Student: What stands out at this site on the target, an archaeal four-helix bundle protein?

Tutor: A phenylalanine whose ring lies against both helices of a 69-residue minibinder. Every structure and binding change we discuss is computed, not measured.

Student: The target sequence is MGEVDFTGLQAYEEVSPAVVKGLKLLRDLDDYDTYWDFILKGLRRDLAESLPLLADGYNRYHYDEKAEAYKKVRSKLSRCQSCFLILKDIGVLTNEDVDSICRSLEGGIGRLNGLISRMEDDE

The starting binder is RRLEGKSRDEAKDVAEDFYDDLMDVVAEVDELLDEDGDDAAAALPATEALVEQLRDIFVELLREYAEMQ

Backbone model:
């Protein structure tokens, strides 16, 4: 319990700045009637929903419920990474900003993978 | 060339459908991470490579769509 709680807090602290930075970058985009505007709907939703869901998983008591929440967060972050890479490759966002966000998301995904594995091993 | 002969609305539909398919494969990676067994472990690298390949194709599709604007 203490190790899982501490690692869950680390996951939140690693993911939160990337989500906030990502949402701010997307807020500042002039995406009206652009050829890529349809990409942003899912990306904004996944970013905005990831932190409340991560906090929910952290606050759950039962390991199976924690694991389910963390898997959903991981799925959202994986989609976000893919979308950020697309936006980088088409030049909508800078390499620097995307690389920074994606590094933090990858770190968070790695922590979530470890948490999910430990929870499933402990049954 | 994937968009040759299509209207702008049709081209956007093609791009959106491809994007949805790409996100489905991203979700499959997550599902494989959670499956036990040798079959899932063997499929994971190939599925991750498929995500990267589909993303590259999607970027080229978007560039083609951008030329229609």
């Amino acid at each position: 319990m203490g190790e899982v709680d501490f690692t869950g807090l680390q996951a939140y602290e690693e993911v939160s700045p990337a989500v906030v930075k990502g949402l701010k970058l997307l807020r500042d985009l002039d995406d009206y009637d652009t050829y890529w505007d349809f990409i942003l709907k899912g990306l904004r939703r996944d970013l905005a929903e990831s932190l409340p869901l991560l906090a929910d998983g952290y606050n759950r008591y039962h390991y199976d419920e924690k694991a389910e929440a963390y898997k959903k967060v991981r799925s959202k972050l994986s989609r976000c990474q893919s979308c950020f890479l697309i936006l980088k490759d088409i030049g909508v966002l800078t390499n620097e900003d995307v690389d920074s966000i994606c590094r933090s998301l990858e770190g968070g995904i790695g922590r979530l993978n470890g948490l999910i594995s430990r929870m499933e091993d402990d049954e | 060339r994937r968009l040759e002969g299509k209207s702008r609305d049709e081209a956007k539909d093609v791009a959106e459908d491809f994007y949805d398919d790409l996100m489905d494969v991203v979700a499959e990676v997550d599902e494989l991470l959670d499956e036990d067994g040798d079959d899932a472990a063997a499929a994971l690298p190939a599925t991750e490579a498929l995500v990267e390949q589909l993303r590259d194709i999607f970027v080229e599709l978007l560039r083609e769509y951008a030329e229609m604007q």

How do they meet?

Tutor: That ring is the target's Phe38, in a hydrophobic patch with Tyr35, Ile39, Ile86 and Ile90. The binder's first helix also runs along a polar stretch containing the target's Lys71, Arg74, Ser75 and Arg79. Each candidate edits the template, our best design so far.

Student: In what direction, if any, would K12E, Y19H and Y65Q move binding?

Tutor: Sharply downward, in the prediction. In the template, Lys12 pairs with the target's Asp37, Tyr19 rests on Phe38, Ile39 and Cys83, and Tyr65 meets Tyr35. The candidate has no reliable pose, so charge repulsion and lost packing are only suspects.

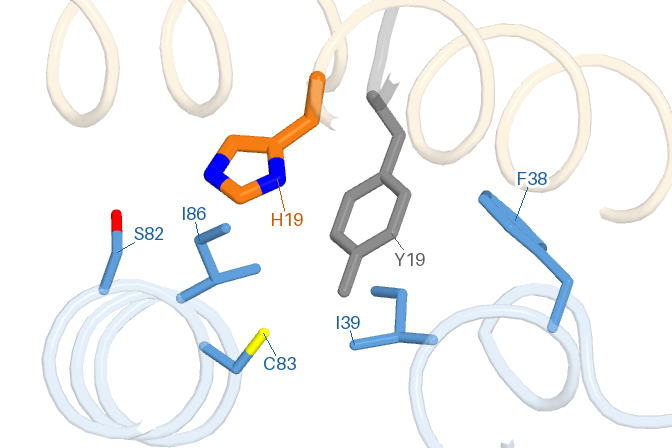
Y19H overlaid on the template's pose near Phe38, Ile39 and Cys83, with the old side chain gray, the new orange and target residues blue. Throughout, dashed lines are the polar contacts of just the one model drawn; the text counts only contacts that most of the models share.

Student: Tag K12F, E16W and R55F together: better, worse or tie.

Tutor: Predicted far worse. Aromatics replace Lys12's salt bridge, Glu16 against the target's Phe38, and Arg55 against its Leu85 and Ile86. They may crowd the interface, but no dependable structure shows that.

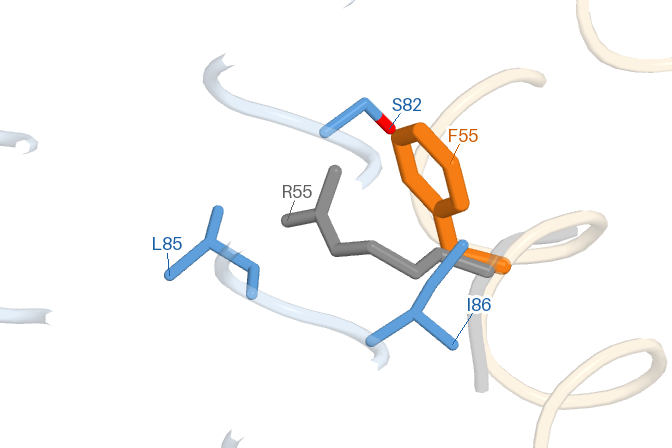
R55F overlaid on the template's pose near Ser82, Leu85 and Ile86.

Student: How does binding shift with L33M?

Tutor: It isn't expected to shift appreciably. Leucine lies against the target's Arg74, while methionine only grazes it, suggesting that this packing matters little.

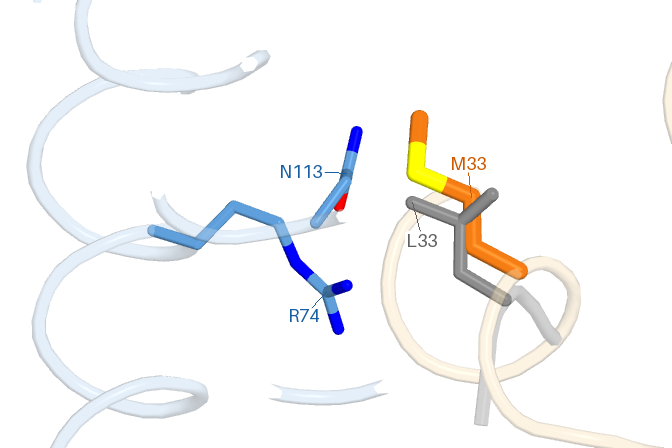
L33M beside Arg74 and Asn113.

Student: Which way does affinity move with L33Q?

Tutor: Predicted affinity stays about level. Glutamine brushes the target's Arg74 and Asn113, and the binder's Leu62 picks up Ile39. Position 33 apparently tolerates a polar side chain.

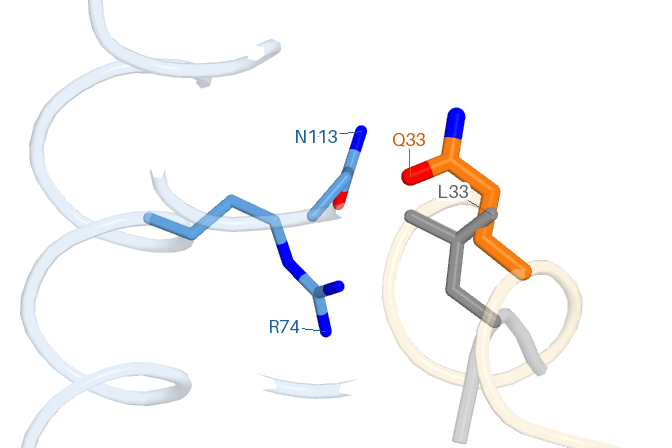
L33Q beside Arg74 and Asn113.

Student: Where would D30S, L33Q and A66D take binding?

Tutor: Upward, by prediction, and this becomes the template. Ser30 gives up aspartate's hydrogen bonds to the target's Ser75 and Ser78, but keeps the backbone bond to Arg74 and still touches Ser75. Asp66 meets Tyr35, as alanine does. L33Q alone is a tie, but the contacts don't explain the gain or say which edit earns it.

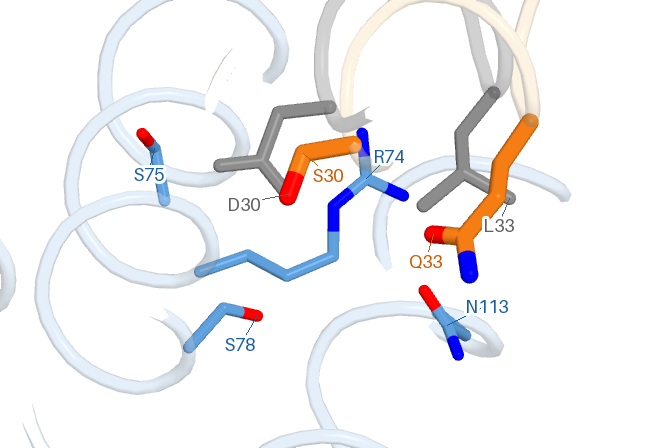
D30S and L33Q near Arg74, Ser75, Ser78 and Asn113.

Student: What tag do E16V, Y65I and Q69M get?

Tutor: Worse, as modelled. Val16 and Ile65 keep their target partners, Phe38 and Tyr35, while Met69 loses glutamine's faint touch on Tyr35. The binder's Leu62 slips off Phe38, which may contribute, though other contacts form.

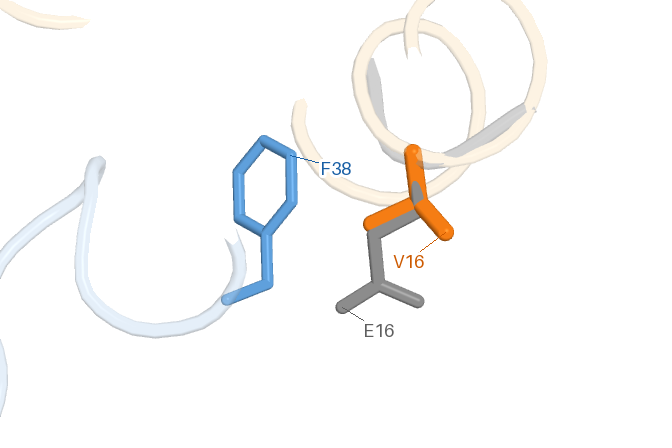
E16V beside Phe38.

Student: Does binding shift with A15L, E16S and D34E?

Tutor: It shifts far downward in the model. Leu15 and Ser16 both lose packing against the target's Phe38. Glu34 keeps aspartate's salt bridge to Arg74, but loses the one to Lys71 and approaches the like-charged Glu120. Any of these could hurt.

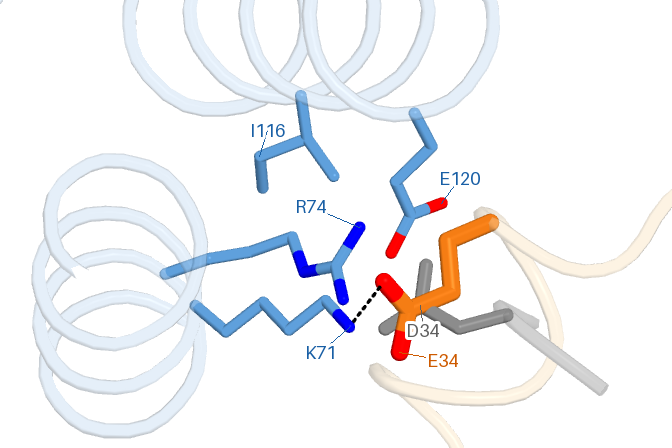
D34E among Lys71, Arg74, Ile116 and Glu120.

Student: Which direction does affinity take with M23S?

Tutor: Steeply downward, computationally. Methionine lies against the target's Arg79 and Cys83, whereas serine scarcely reaches Arg79. The long, nonpolar side chain probably fills a space that serine leaves empty.

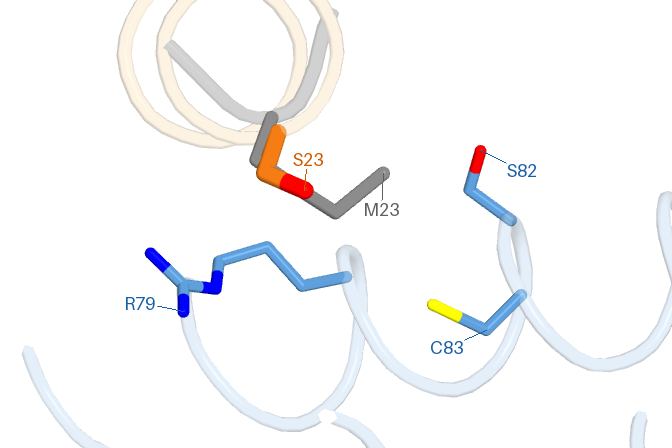
M23S near Arg79, Ser82 and Cys83.

Student: How would D34N, F58Y and Y65H move binding?

Tutor: Far downward, the prediction says, with no trustworthy pose. Asn34 lacks the charge that pairs with the target's Lys71 and Arg74. The other edits alter rings that meet Phe38, Ile39, Ile86 and Tyr35 in the template.

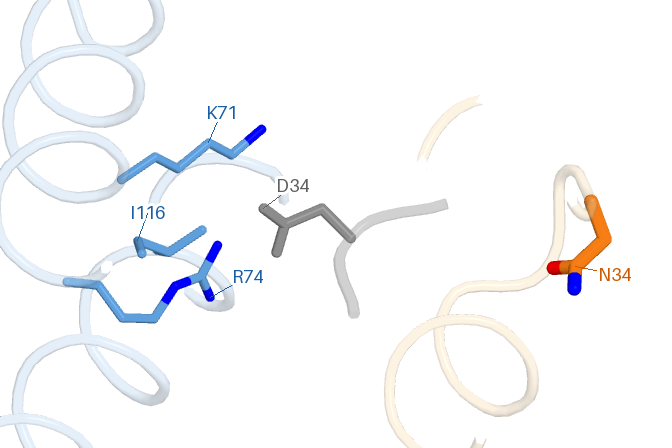
D34N overlaid on the template's pose near Lys71, Arg74 and Ile116.

Student: And the tag for F58Y alone?

Tutor: Far worse, as computed. The ring keeps the target's Ile39 and Ile86 but leaves Phe38, as do the binder's Ala15 and Leu62. The added hydroxyl probably fits poorly in this greasy patch, and could be enough to account for the previous candidate.

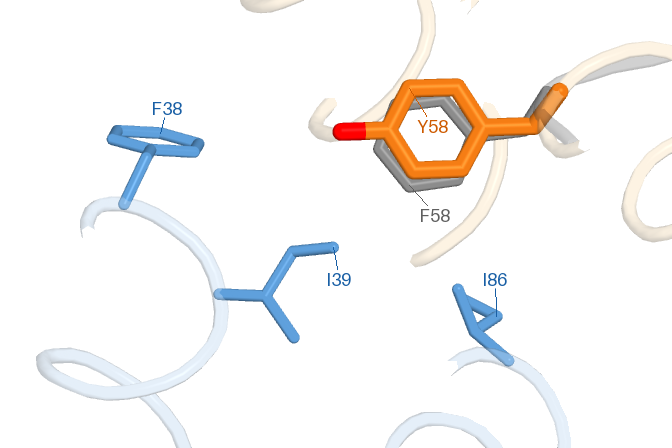
F58Y among Phe38, Ile39 and Ile86.

Student: Can you tell me how binding shifts with E16G?

Tutor: The predicted shift is a large drop. Glutamate packs against the target's Phe38, which glycine hardly touches, and the binder's Ala15 loses that ring too. Glycine also tends to loosen helices, so both packing and stability may suffer.

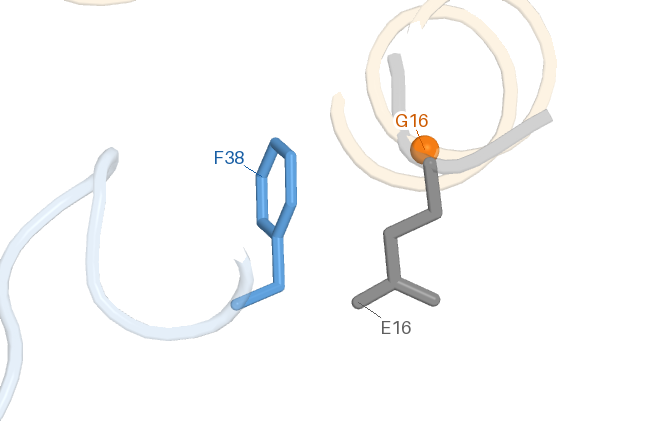
E16G beside Phe38.

Student: Where does affinity go with R55I, L62E and D66N?

Tutor: Predicted affinity falls a long way. Ile55 retains the target's Leu85 and Ile86, but Glu62 loses leucine's hold on Phe38 and Ile39, and Asn66 leaves Tyr35. A charge in the hydrophobic patch is a plausible cause, though it isn't isolated.

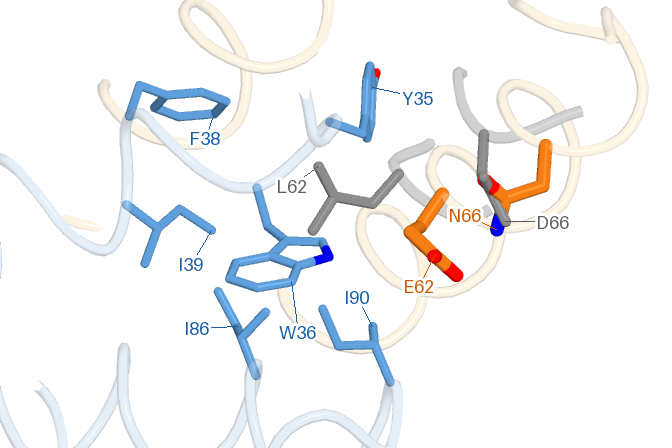
L62E and D66N near Tyr35, Phe38, Ile39 and Ile90.

Student: In what direction would K12R, V26I and Y65Q send binding?

Tutor: Strongly downward, as predicted, and the pose is uncertain. Arg12 keeps the charge suited to the target's Asp37, Ile26 adds bulk where valine meets Ser78 and Arg79, and Gln65 removes a ring from Tyr35. The cause is unresolved.

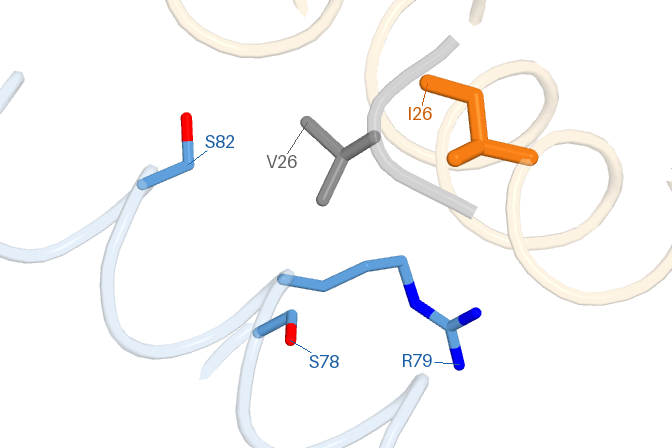
V26I overlaid on the template's pose near Ser78, Arg79 and Ser82.

Student: Better, worse or tie for L22F?

Tutor: Predicted worse. Leucine just brushes the target's Ile86, while phenylalanine presses on both Ile86 and Ser82. Yet the binder's Ser30 loses its backbone bond to Arg74, so the ring may nudge the helix out of place.

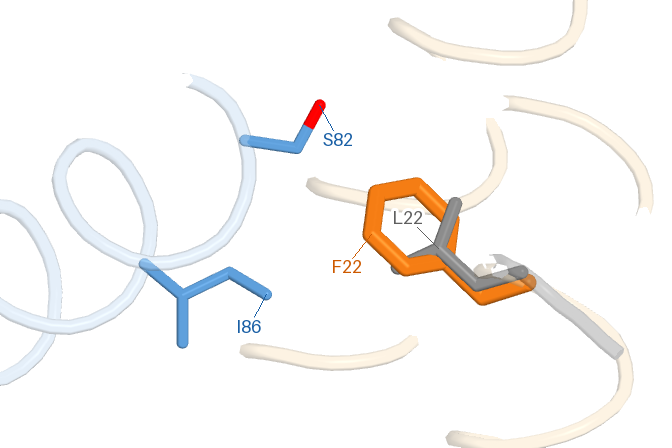
L22F beside Ser82 and Ile86.

Student: How does binding shift, if at all, with A27D?

Tutor: It shifts upward in the model, and this candidate becomes the template. Alanine hardly reaches the target's Ser75 and Arg79. Aspartate hydrogen-bonds to the serine and forms a salt bridge with the arginine, so a short acid seems well matched to this polar, positive spot.

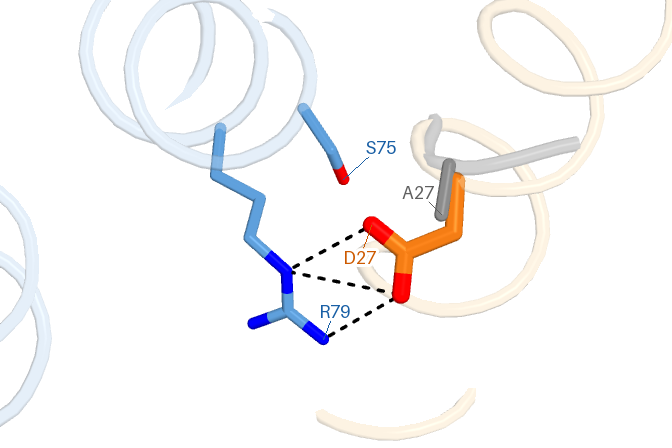
A27D beside Ser75 and Arg79.

Student: Which way does affinity move with E16I?

Tutor: Essentially nowhere, by prediction, so Glu16 stays. Isoleucine lies against the target's Phe38 just as glutamate does. Considering glycine's result, this position seems to need some bulk more than a charge.

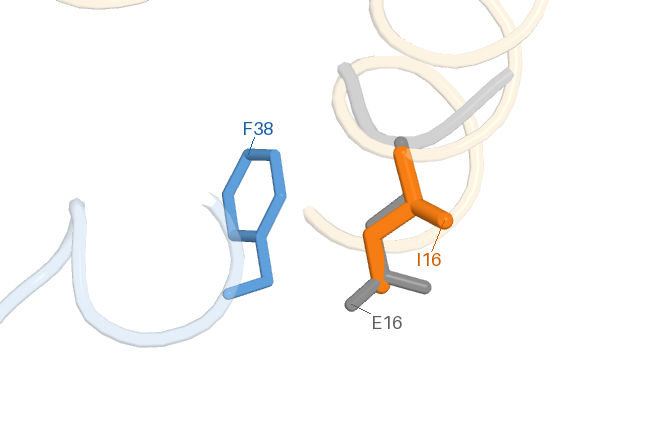
E16I beside Phe38.

Student: What would R8W, Q33S and R63K do to binding?

Tutor: Lower it greatly, in the model. Trp8 gains the target's Tyr35 and Trp36, Ser33 still skims Arg74, and Lys63 preserves the hydrogen bond to Asp89's backbone. But the binder's Leu62 loses Tyr35 and Phe38, and Met23 loses Cys83. New contacts at the edge may come at the center's expense.

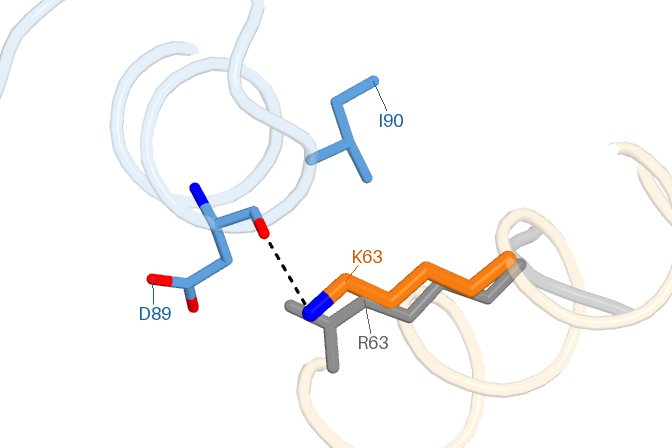
R63K beside Asp89 and Ile90.

Student: How do you tag Y19R, M23E and F58L?

Tutor: Predicted far worse, without a credible pose. In the template these positions cover the target's Phe38, Ile39, Arg79, Cys83 and Ile86. Introducing charges and shrinking Phe58 probably disrupts that packing, though the effects can't be separated.

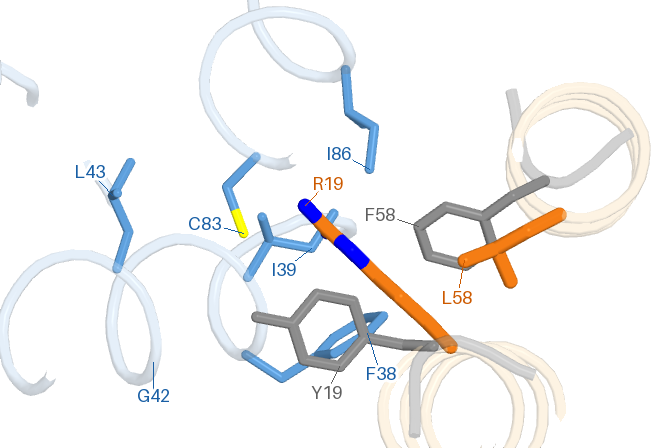
Y19R and F58L overlaid on the template's pose near Phe38, Ile39, Cys83 and Ile86.

Student: And how does binding shift with V26F?

Tutor: Far downward, computationally. Phenylalanine keeps valine's target partners, Ser78 and Arg79, and adds Ser82. However, the binder's Ser30 leaves Ser75, and Arg55 trades its bond to Ser82 for Leu85's backbone and Asp89. The ring may be too large to fit without rearranging its neighbors.

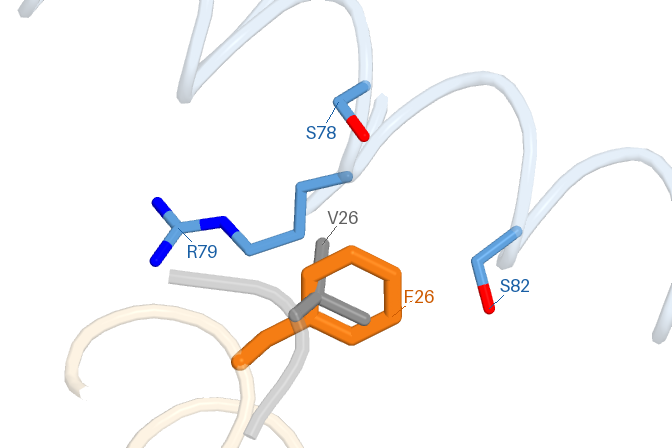
V26F near Ser78, Arg79 and Ser82.

Student: Which design is best overall?

Tutor: The one carrying A27D, D30S, L33Q and A66D. It is predicted to bind far better than the start, with a confidently modelled interface.

Its sequence is RRLEGKSRDEAKDVAEDFYDDLMDVVDEVSELQDEDGDDAAAALPATEALVEQLRDIFVELLREYDEMQ

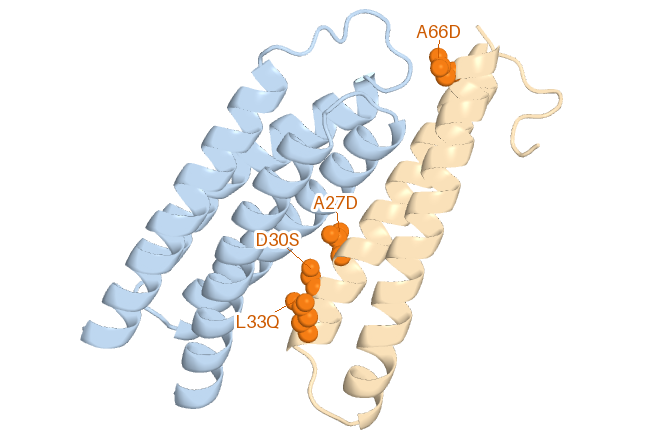
The final complex, with the target pale blue, the binder pale orange and side chains that differ from the start as orange spheres.

Student: So what does this target want from a binder?

Tutor: The predictions favor close hydrophobic packing around the target's Phe38 and Ile39, supplied by the binder's Tyr19, Phe58 and Leu62, with Met23 reaching Arg79 and Cys83. The evidence is clearest for Phe58 and Met23, which are edited alone. Position 16 needs some bulk, and glutamate or isoleucine serves.

Along the polar stretch, they favor short acids: Asp27 for the target's Ser75 and Arg79, and probably Asp34 for Lys71 and Arg74. Position 33 is tolerant, while Ser30 and Asp66 are supported only as part of a group. The best design also keeps Lys12 paired with the target's Asp37, and Tyr65 against Tyr35.

They disfavor glycine at 16, serine at 23, a hydroxyl on the ring at 58, and probably charges in the hydrophobic patch. Avoid phenylalanine at 22 or 26 too, where it touches more of the target yet weakens predicted binding.